Q: The target is large ribosomal subunit protein bL27.

Target sequence: MAHKKGQGASRNGRDSESKRLGLKVGAGQRVSTGSILVRQRGTKWHPAVNVGRGKDDTLFALVDGIVVMKKTDRTYVSVIPQA

Starting nanobody, numbered sequentially along the chain: EVQLVESGGGLVQAGGSLRLSCAASGFTVSTNSMTWYRQAPGKEREWVAAIARSGKTMYADSVKGRFTISRDNSKNTVYLQMNSLKPEDTAVYYCNVYLVFSDGSEGNYWGQGTQVTVSS

Computed backbone of the complex, before any changes:
């Protein structure tokens, strides 16, 4: 029940979820299928080659490979498999 | 020459099923990650399902539990079994592979797409 207005439990450092957002890998980093690349709320980073986007806008690798980032009008994240 | 040919699309009522096929040539399906994408009118292309070289599968949240990606290595073909279809699944479905060759060249290859239309 939502009768717990302004409950102080939210002050236990629960804000740390927003502190865990951001880019989780660097350009050139080797990643595996399923690796999380970006945790974000909204689309600050955009998926490109071999990158999937979840409901919460998390970006993750669809393949094993190397992270590549390209900035044009937006910042795109790709994973390029190695030969 | 690398080619991907999708088939199996069509018109189906909500709740129905379709199986898409992606016949590949010019490379070996089992040694590469393969991905299905879709694009609905007026929307950006989005990934749907992937199968890694290892056989590990991944699915977009919107299709998890309803769609199944698989492959038949003897036919060099990837499949997408789509069950419990919804009108929101209406789109052109594309098979995709990204290849990196030993000389360092690379290519992102797409099939022609197959239309899936789910009526309510």
């Amino acid at each position: 029940m939502a009768h717990k207005k302004g409950q102080g439990a939210s002050r236990n450092g629960r804000d740390s979820e927003s502190k865990r957002l951001g880019l989780k890998v660097g350009a050139g980093q080797r990643v595996s299928t399923g690796s999380i690349l970006v945790r974000q709320r909204g689309t600050k980073w955009h998926p490109a080659v071999n990158v999937g986007r979840g409901k919460d806008d998390t970006l993750f690798a669809l393949v094993d490979g190397i992270v590549v980032m390209k900035k044009t009008d937006r910042t795109y994240v790709s994973v390029i498999p190695q030969a | 020459e690398v080619q991907l040919v999708e088939s199996g699309g069509g018109l189906v009522q909500a709740g129905g099923s379709l199986r898409l096929s992606c016949a590949a040539s010019g490379f070996t399906v089992s040694t590469n990650s393969m991905t299905w994408y879709r694009q609905a009118p007026g929307k950006e292309r989005e990934w749907v399902a992937a199968i890694a070289r290892s056989g590990k599968t991944m699915y977009a949240d919107s299709v998890k539990g309803r769609f199944t990606i698989s492959r038949d290595n003897s036919k060099n073909t990837v499949y997408l079994q789509m069950n419990s279809l919804k009108p929101e699944d209406t789109a052109v479905y594309y098979c995709n592979v990204y290849l990196v060759f030993s000389d360092g060249s690379e290519g992102n290859y797409w099939g022609q797409g197959t239309q899936v239309t789910v009526s309510s």

A: All structures and binding outcomes here are computed, and none is measured.

Q: Following p.Ala50Gly in the binder's CDR2, how does binding compare with the starting design?

A: The variant is predicted to bind far worse. Ala50 rests against the target's Leu62, whereas glycine yields no reliable bound arrangement. Losing the methyl group probably removes a useful hydrophobic contact and may loosen the backbone. The starting design remains the incumbent, the best so far.

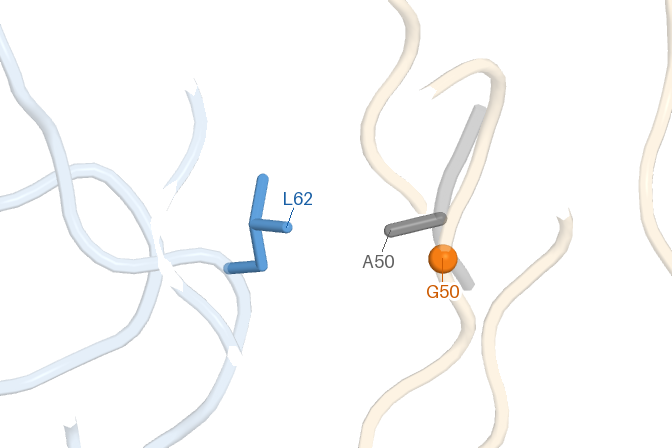
The p.Ala50Gly site beside target Leu62, with the old side chain gray, the new one orange and target residues blue. These views use one predicted model apiece and draw its polar contacts as dashes; some don't hold up in repeat predictions, and the text doesn't count them.

Q: How does p.Val100Ile, in CDR3, affect the bound state?

A: The modelled bound state is destabilised. Val100 lies against the target's Pro81 and Ala83, and with isoleucine the binder's placement becomes uncertain. Both residues are hydrophobic and branched, so the extra bulk may be responsible. Valine stays.

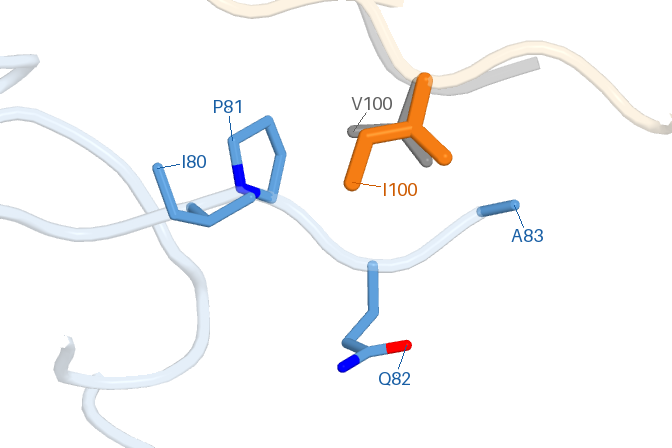
The p.Val100Ile site with target Ile80, Pro81, Gln82 and Ala83.

Q: Is binding tighter, looser or the same with p.Ser102Gly in CDR3?

A: About the same, by prediction. Neither serine nor glycine keeps a consistent contact with the target, so the hydroxyl seems dispensable. The mutation is not carried forward.

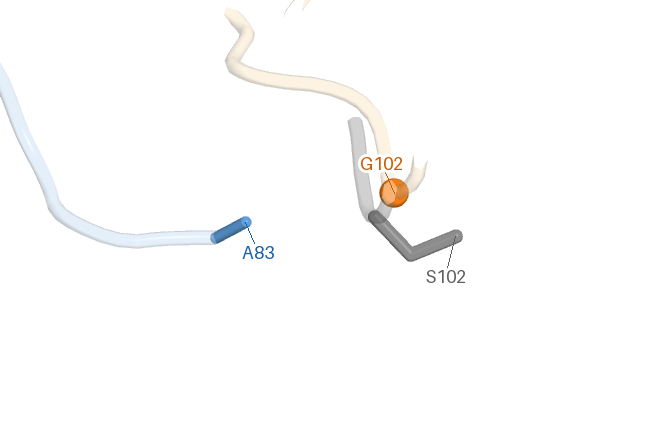
The p.Ser102Gly site with target Ala83.

Q: Is the effect of p.Val100Trp on affinity positive, negative or null?

A: The predicted effect is strongly negative. Valine's contacts with target Pro81 and Ala83 give way to a complex with no dependable geometry. A large indole ring probably fits poorly against this end of the target chain, and the incumbent stands.

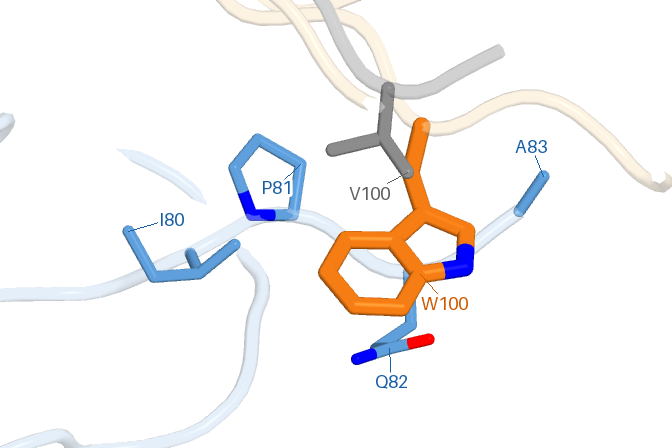
The p.Val100Trp site with target Ile80, Pro81, Gln82 and Ala83.

Q: Rank p.Met58Ile, in CDR2, against the incumbent. Which binds more strongly?

A: The variant is predicted to be far stronger and becomes the incumbent. Met58 touches the target's Thr33, Gly34, Phe60 and Leu62, and isoleucine keeps all but Phe60. The contacts alone do not explain the gain. Possibly the stiffer, branched side chain gives up less freedom on binding than flexible methionine.

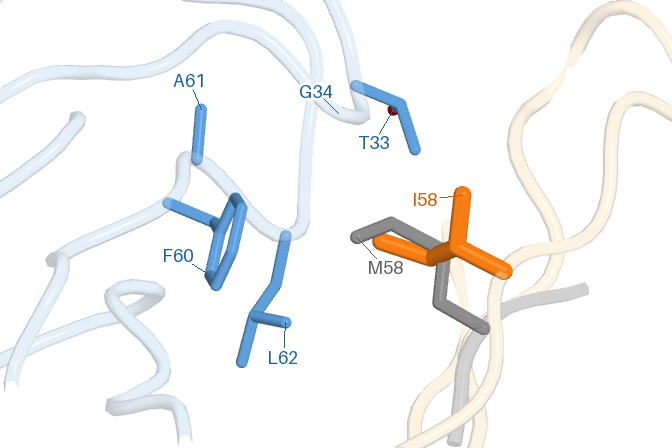
The p.Met58Ile site with target Thr33, Gly34, Phe60 and Leu62.

Q: With Ile58 in place, how does p.Tyr98Leu in CDR3 compare?

A: It is expected to bind far worse and is dropped. Tyr98 sits against the target's Val49, Ile80 and Pro81, while the leucine variant cannot be placed with confidence. Hydrophobicity alone seems insufficient for this nonpolar patch, which may need the ring's reach and flat face.

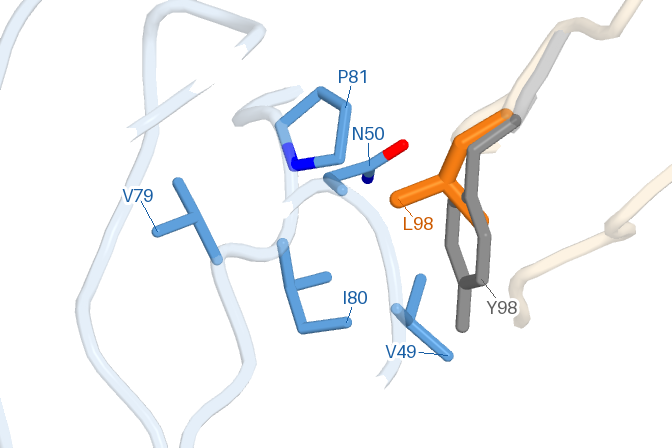
The p.Tyr98Leu variant overlaid on the earlier pose, with target Val49, Ile80 and Pro81.

Q: What does p.Arg53Lys, in CDR2, do to the bound state?

A: The computed bound state is essentially unaltered. The positive charge is conserved, and neither residue engages the target steadily in this comparison. Arginine is retained.

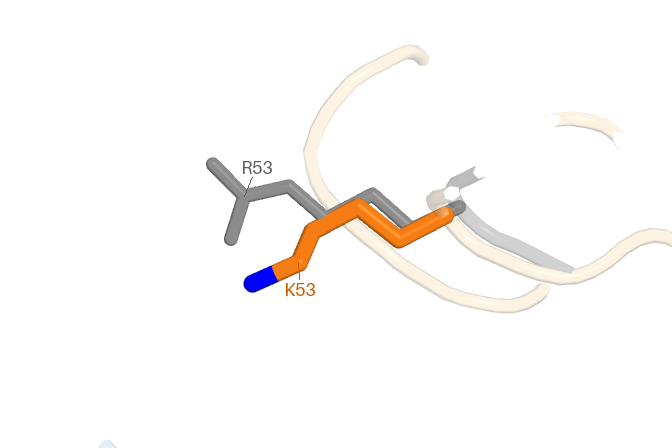
The p.Arg53Lys site, with no target residue near enough to draw.

Q: What is the verdict on p.Tyr98Glu: tighter, looser or the same?

A: Much looser, according to the prediction. Tyrosine's packing against target Val49, Ile80 and Pro81 is lost, and no convincing complex emerges. Burying a carboxylate against those nonpolar side chains would probably be costly. Tyrosine stays.

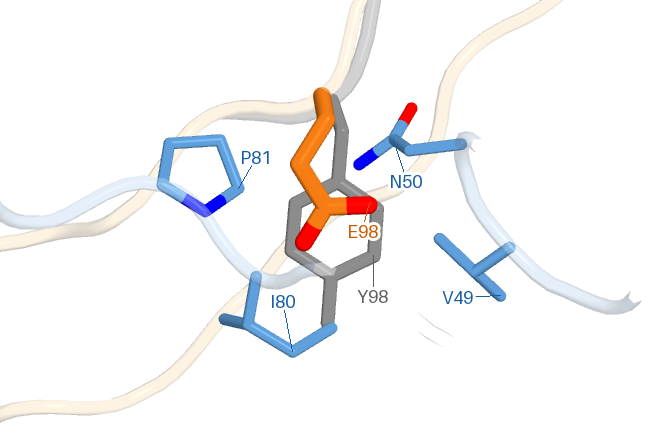
The p.Tyr98Glu variant overlaid on the earlier pose, with target Val49, Ile80 and Pro81.

Q: Does p.Ala52Lys, in CDR2, have a positive, negative or null effect?

A: Its effect on predicted affinity is strongly negative. Ala52 tucks against the target's Thr33, but lysine leaves the binding arrangement unresolved. There may be too little room for a long side chain, and the incumbent is unchanged.

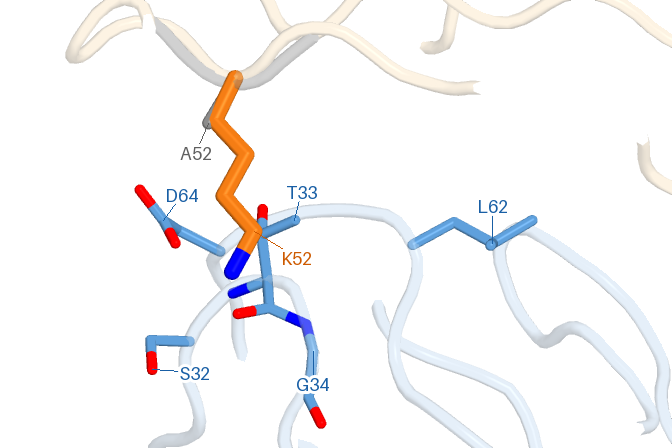
The p.Ala52Lys variant overlaid on the earlier pose, with target Thr33, Leu62 and Asp64.

Q: Which binds more strongly, p.Tyr98Lys or the incumbent?

A: The incumbent, by a wide predicted margin. Where tyrosine covers target Val49, Ile80 and Pro81, lysine gives no trustworthy placement. With leucine and both charges faring badly, the likely common cause is loss of the aromatic side chain.

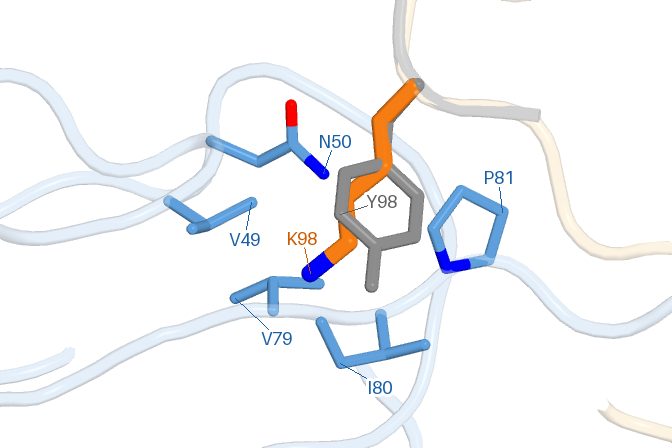
The p.Tyr98Lys variant overlaid on the earlier pose, with target Val49, Ile80 and Pro81.

Q: Following p.Val100Tyr, how does the binder compare?

A: It is predicted to bind far worse, so valine stays. In the incumbent, Val100 rests on the target's Ala83, whereas tyrosine only grazes Ile80, Pro81 and Gln82. The ring apparently trades a snug contact for glancing ones.

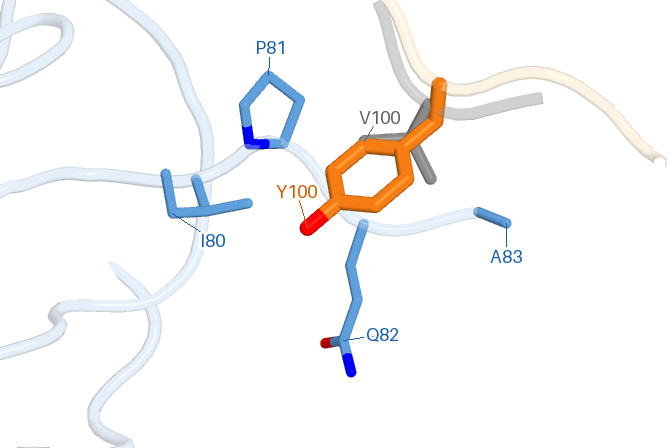
The p.Val100Tyr site with target Ile80, Pro81, Gln82 and Ala83.

Q: How does p.Val100Ile affect the bound state now that the binder carries Ile58?

A: The modelled bound state is again destabilised, and the mutation is set aside. The side chain's contact shifts from target Ala83 to Pro81. Isoleucine still reaches the target, but its longer shape seems to suit the site less well.

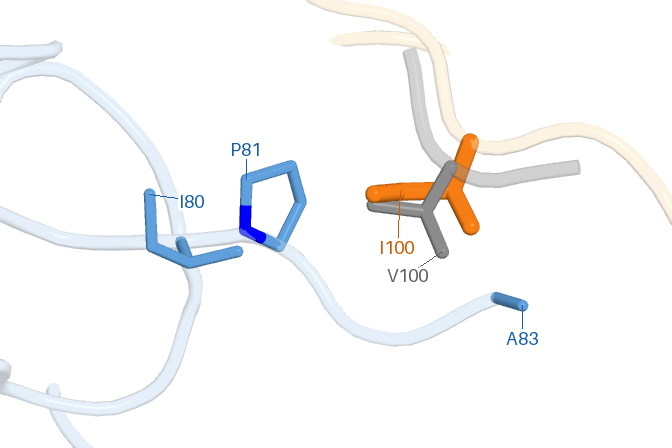
The p.Val100Ile site with target Ile80, Pro81 and Ala83.

Q: Tighter, looser or the same for p.Ala52Leu?

A: Predicted binding is much looser, and the incumbent holds. Alanine fits against the target's Thr33, while leucine leaves the binder without a credible position. Leucine is uncharged yet fares badly like lysine, which points to size as the problem.

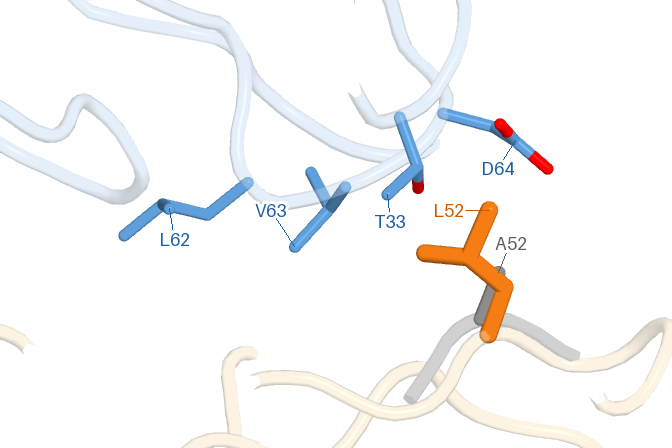
The p.Ala52Leu variant overlaid on the earlier pose, with target Thr33, Leu62, Val63 and Asp64.

Q: Is the effect of p.Ala52Gln positive, negative or null?

A: The computed effect is strongly negative, so glutamine is not adopted. Alanine's contact with target Thr33 is replaced by an ill-defined interface. Charged, nonpolar and neutral polar replacements all do poorly, suggesting that the space is too tight for a large side chain whatever its chemistry.

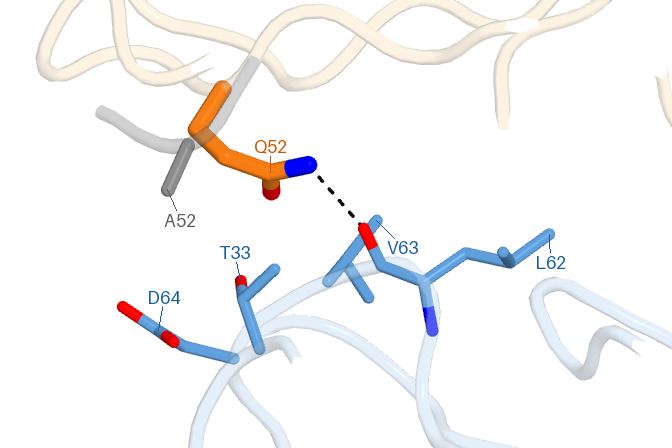
The p.Ala52Gln site with target Thr33, Leu62, Val63 and Asp64.

Q: Rank p.Glu106Val, in CDR3, against the incumbent. Which is stronger?

A: Neither, as their predicted binding is about equal. Glu106 only brushes the target's Ile80, and valine makes no lasting contact. A hydrophobic side chain appears to gain nothing at this fringe position, and the incumbent keeps glutamate.

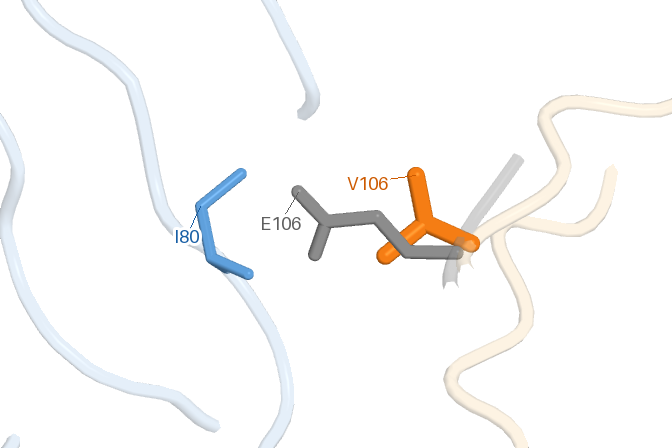
The p.Glu106Val site with target Ile80.

Q: Following p.Phe101Met in CDR3, how does binding compare?

A: The variant is expected to bind worse, so phenylalanine stays. Both residues merely skim the target's Ala83, and the contacts do not account for the loss. The ring might help hold the loop in shape.

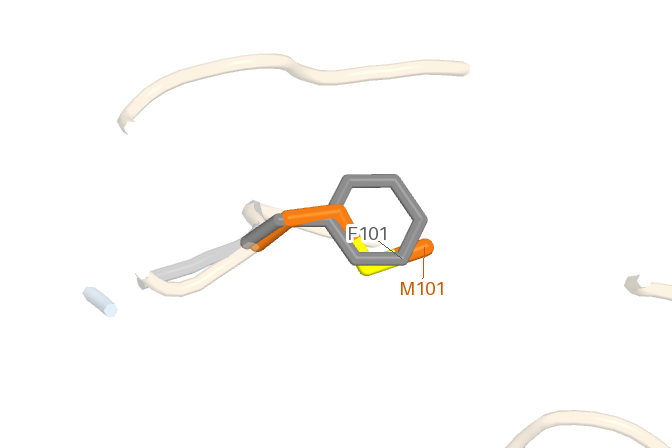
The p.Phe101Met site, with no target residue near enough to draw.

Q: How would you characterise the impact of p.Ala52Gly on the bound state?

A: The modelled bound state is stabilised, and this variant becomes the incumbent. Alanine presses against target Thr33, whereas glycine only lightly touches Thr33 and Asp64. The new contacts appear elsewhere: the binder's Ser33, in CDR1, gains hydrogen bonds to the backbone and side chain of target Asp64, and the binder's Ala50 regains its packing against target Leu62. Removing the methyl group may let the surfaces settle closer, consistent with the poor showing of larger residues here.

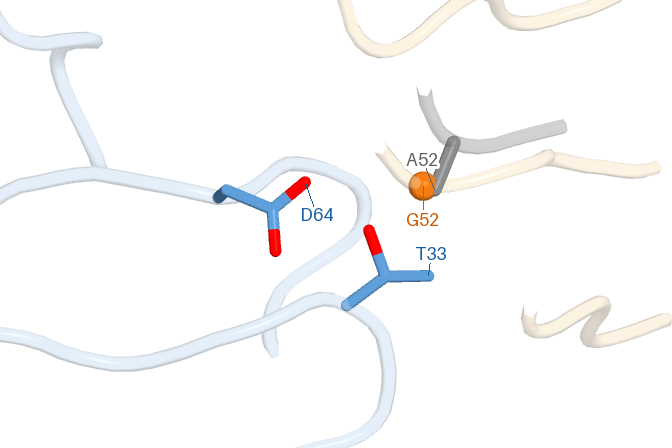
The p.Ala52Gly site with target Thr33 and Asp64.

Q: With Gly52 and Ile58 in the binder, is binding tighter, looser or the same after p.Asp103Ser in CDR3?

A: Much the same, by prediction. Neither aspartate nor serine holds a contact with the target. The binder's Tyr98 picks up a contact with target Asn50, but this brings no clear benefit, and aspartate is kept.

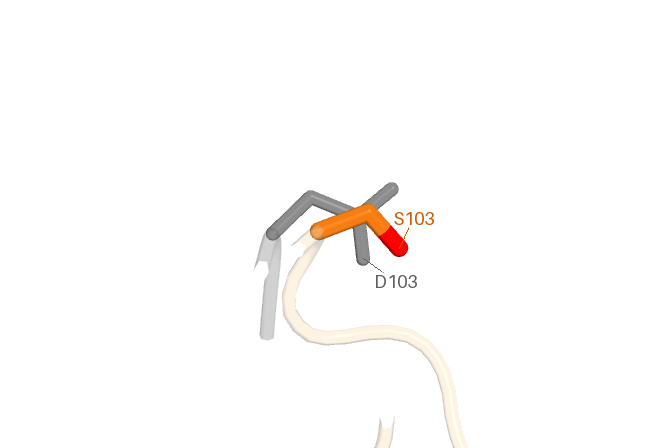
The p.Asp103Ser site, with no target residue near enough to draw.

Q: Does p.Val100Phe have a positive, negative or null effect on affinity?

A: The predicted effect is strongly negative, and valine remains. Valine lies against target Ala83, while phenylalanine spreads across Pro81, Gln82 and Ala83, so the extent of contact does not explain the result. As with the other enlargements here, accommodating the bulk may disturb the rest of the interface.

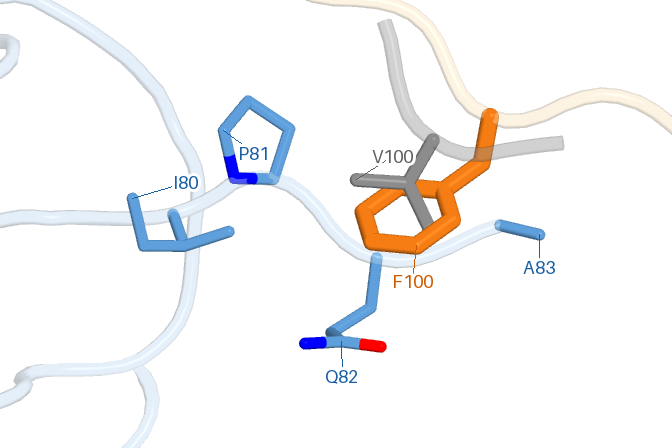
The p.Val100Phe site with target Ile80, Pro81, Gln82 and Ala83.

Q: Which design is best overall?

A: The one carrying p.Ala52Gly and p.Met58Ile. It is predicted to bind far better than the starting design, with a confidently modelled interface.

Final sequence: EVQLVESGGGLVQAGGSLRLSCAASGFTVSTNSMTWYRQAPGKEREWVAAIGRSGKTIYADSVKGRFTISRDNSKNTVYLQMNSLKPEDTAVYYCNVYLVFSDGSEGNYWGQGTQVTVSS

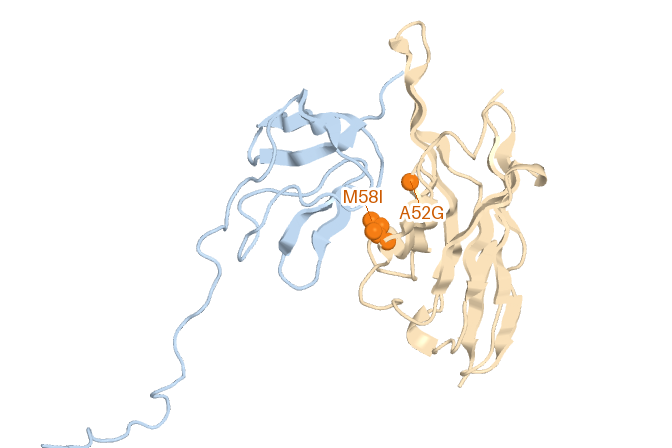
The final complex, with the target pale blue, the binder pale orange and the p.Ala52Gly and p.Met58Ile sites as orange spheres.

Q: What does this target want from a binder?

A: The predictions favour close, largely nonpolar packing around the target's Phe60 and Leu62. In the final design, the binder's Ile58 touches both, along with target Thr33 and Gly34, and isoleucine is much preferred to methionine. The binder's Ala50 rests on target Leu62 and appears to need its methyl group. Framework Trp47 covers target Gly52, Phe60 and Leu62, though no variant tests it.

At binder position 52, glycine is favoured, probably because it makes room for polar contacts. The target's Asp64 forms hydrogen bonds with the binder's Ser33 and the backbone of the binder's Arg53. Framework Asp61, also untested, bonds to the backbone of target Lys55.

In CDR3, the predictions favour aromatic Tyr98 over the target's Val49, Ile80 and Pro81, compact Val100 against target Ala83, and phenylalanine rather than methionine at 101. The mutations tried at binder positions 53, 102, 103 and 106 make little difference. What the predictions disfavour most is a large side chain at 52, an aromatic ring at 100, glycine at 50, and an aliphatic or charged replacement for Tyr98.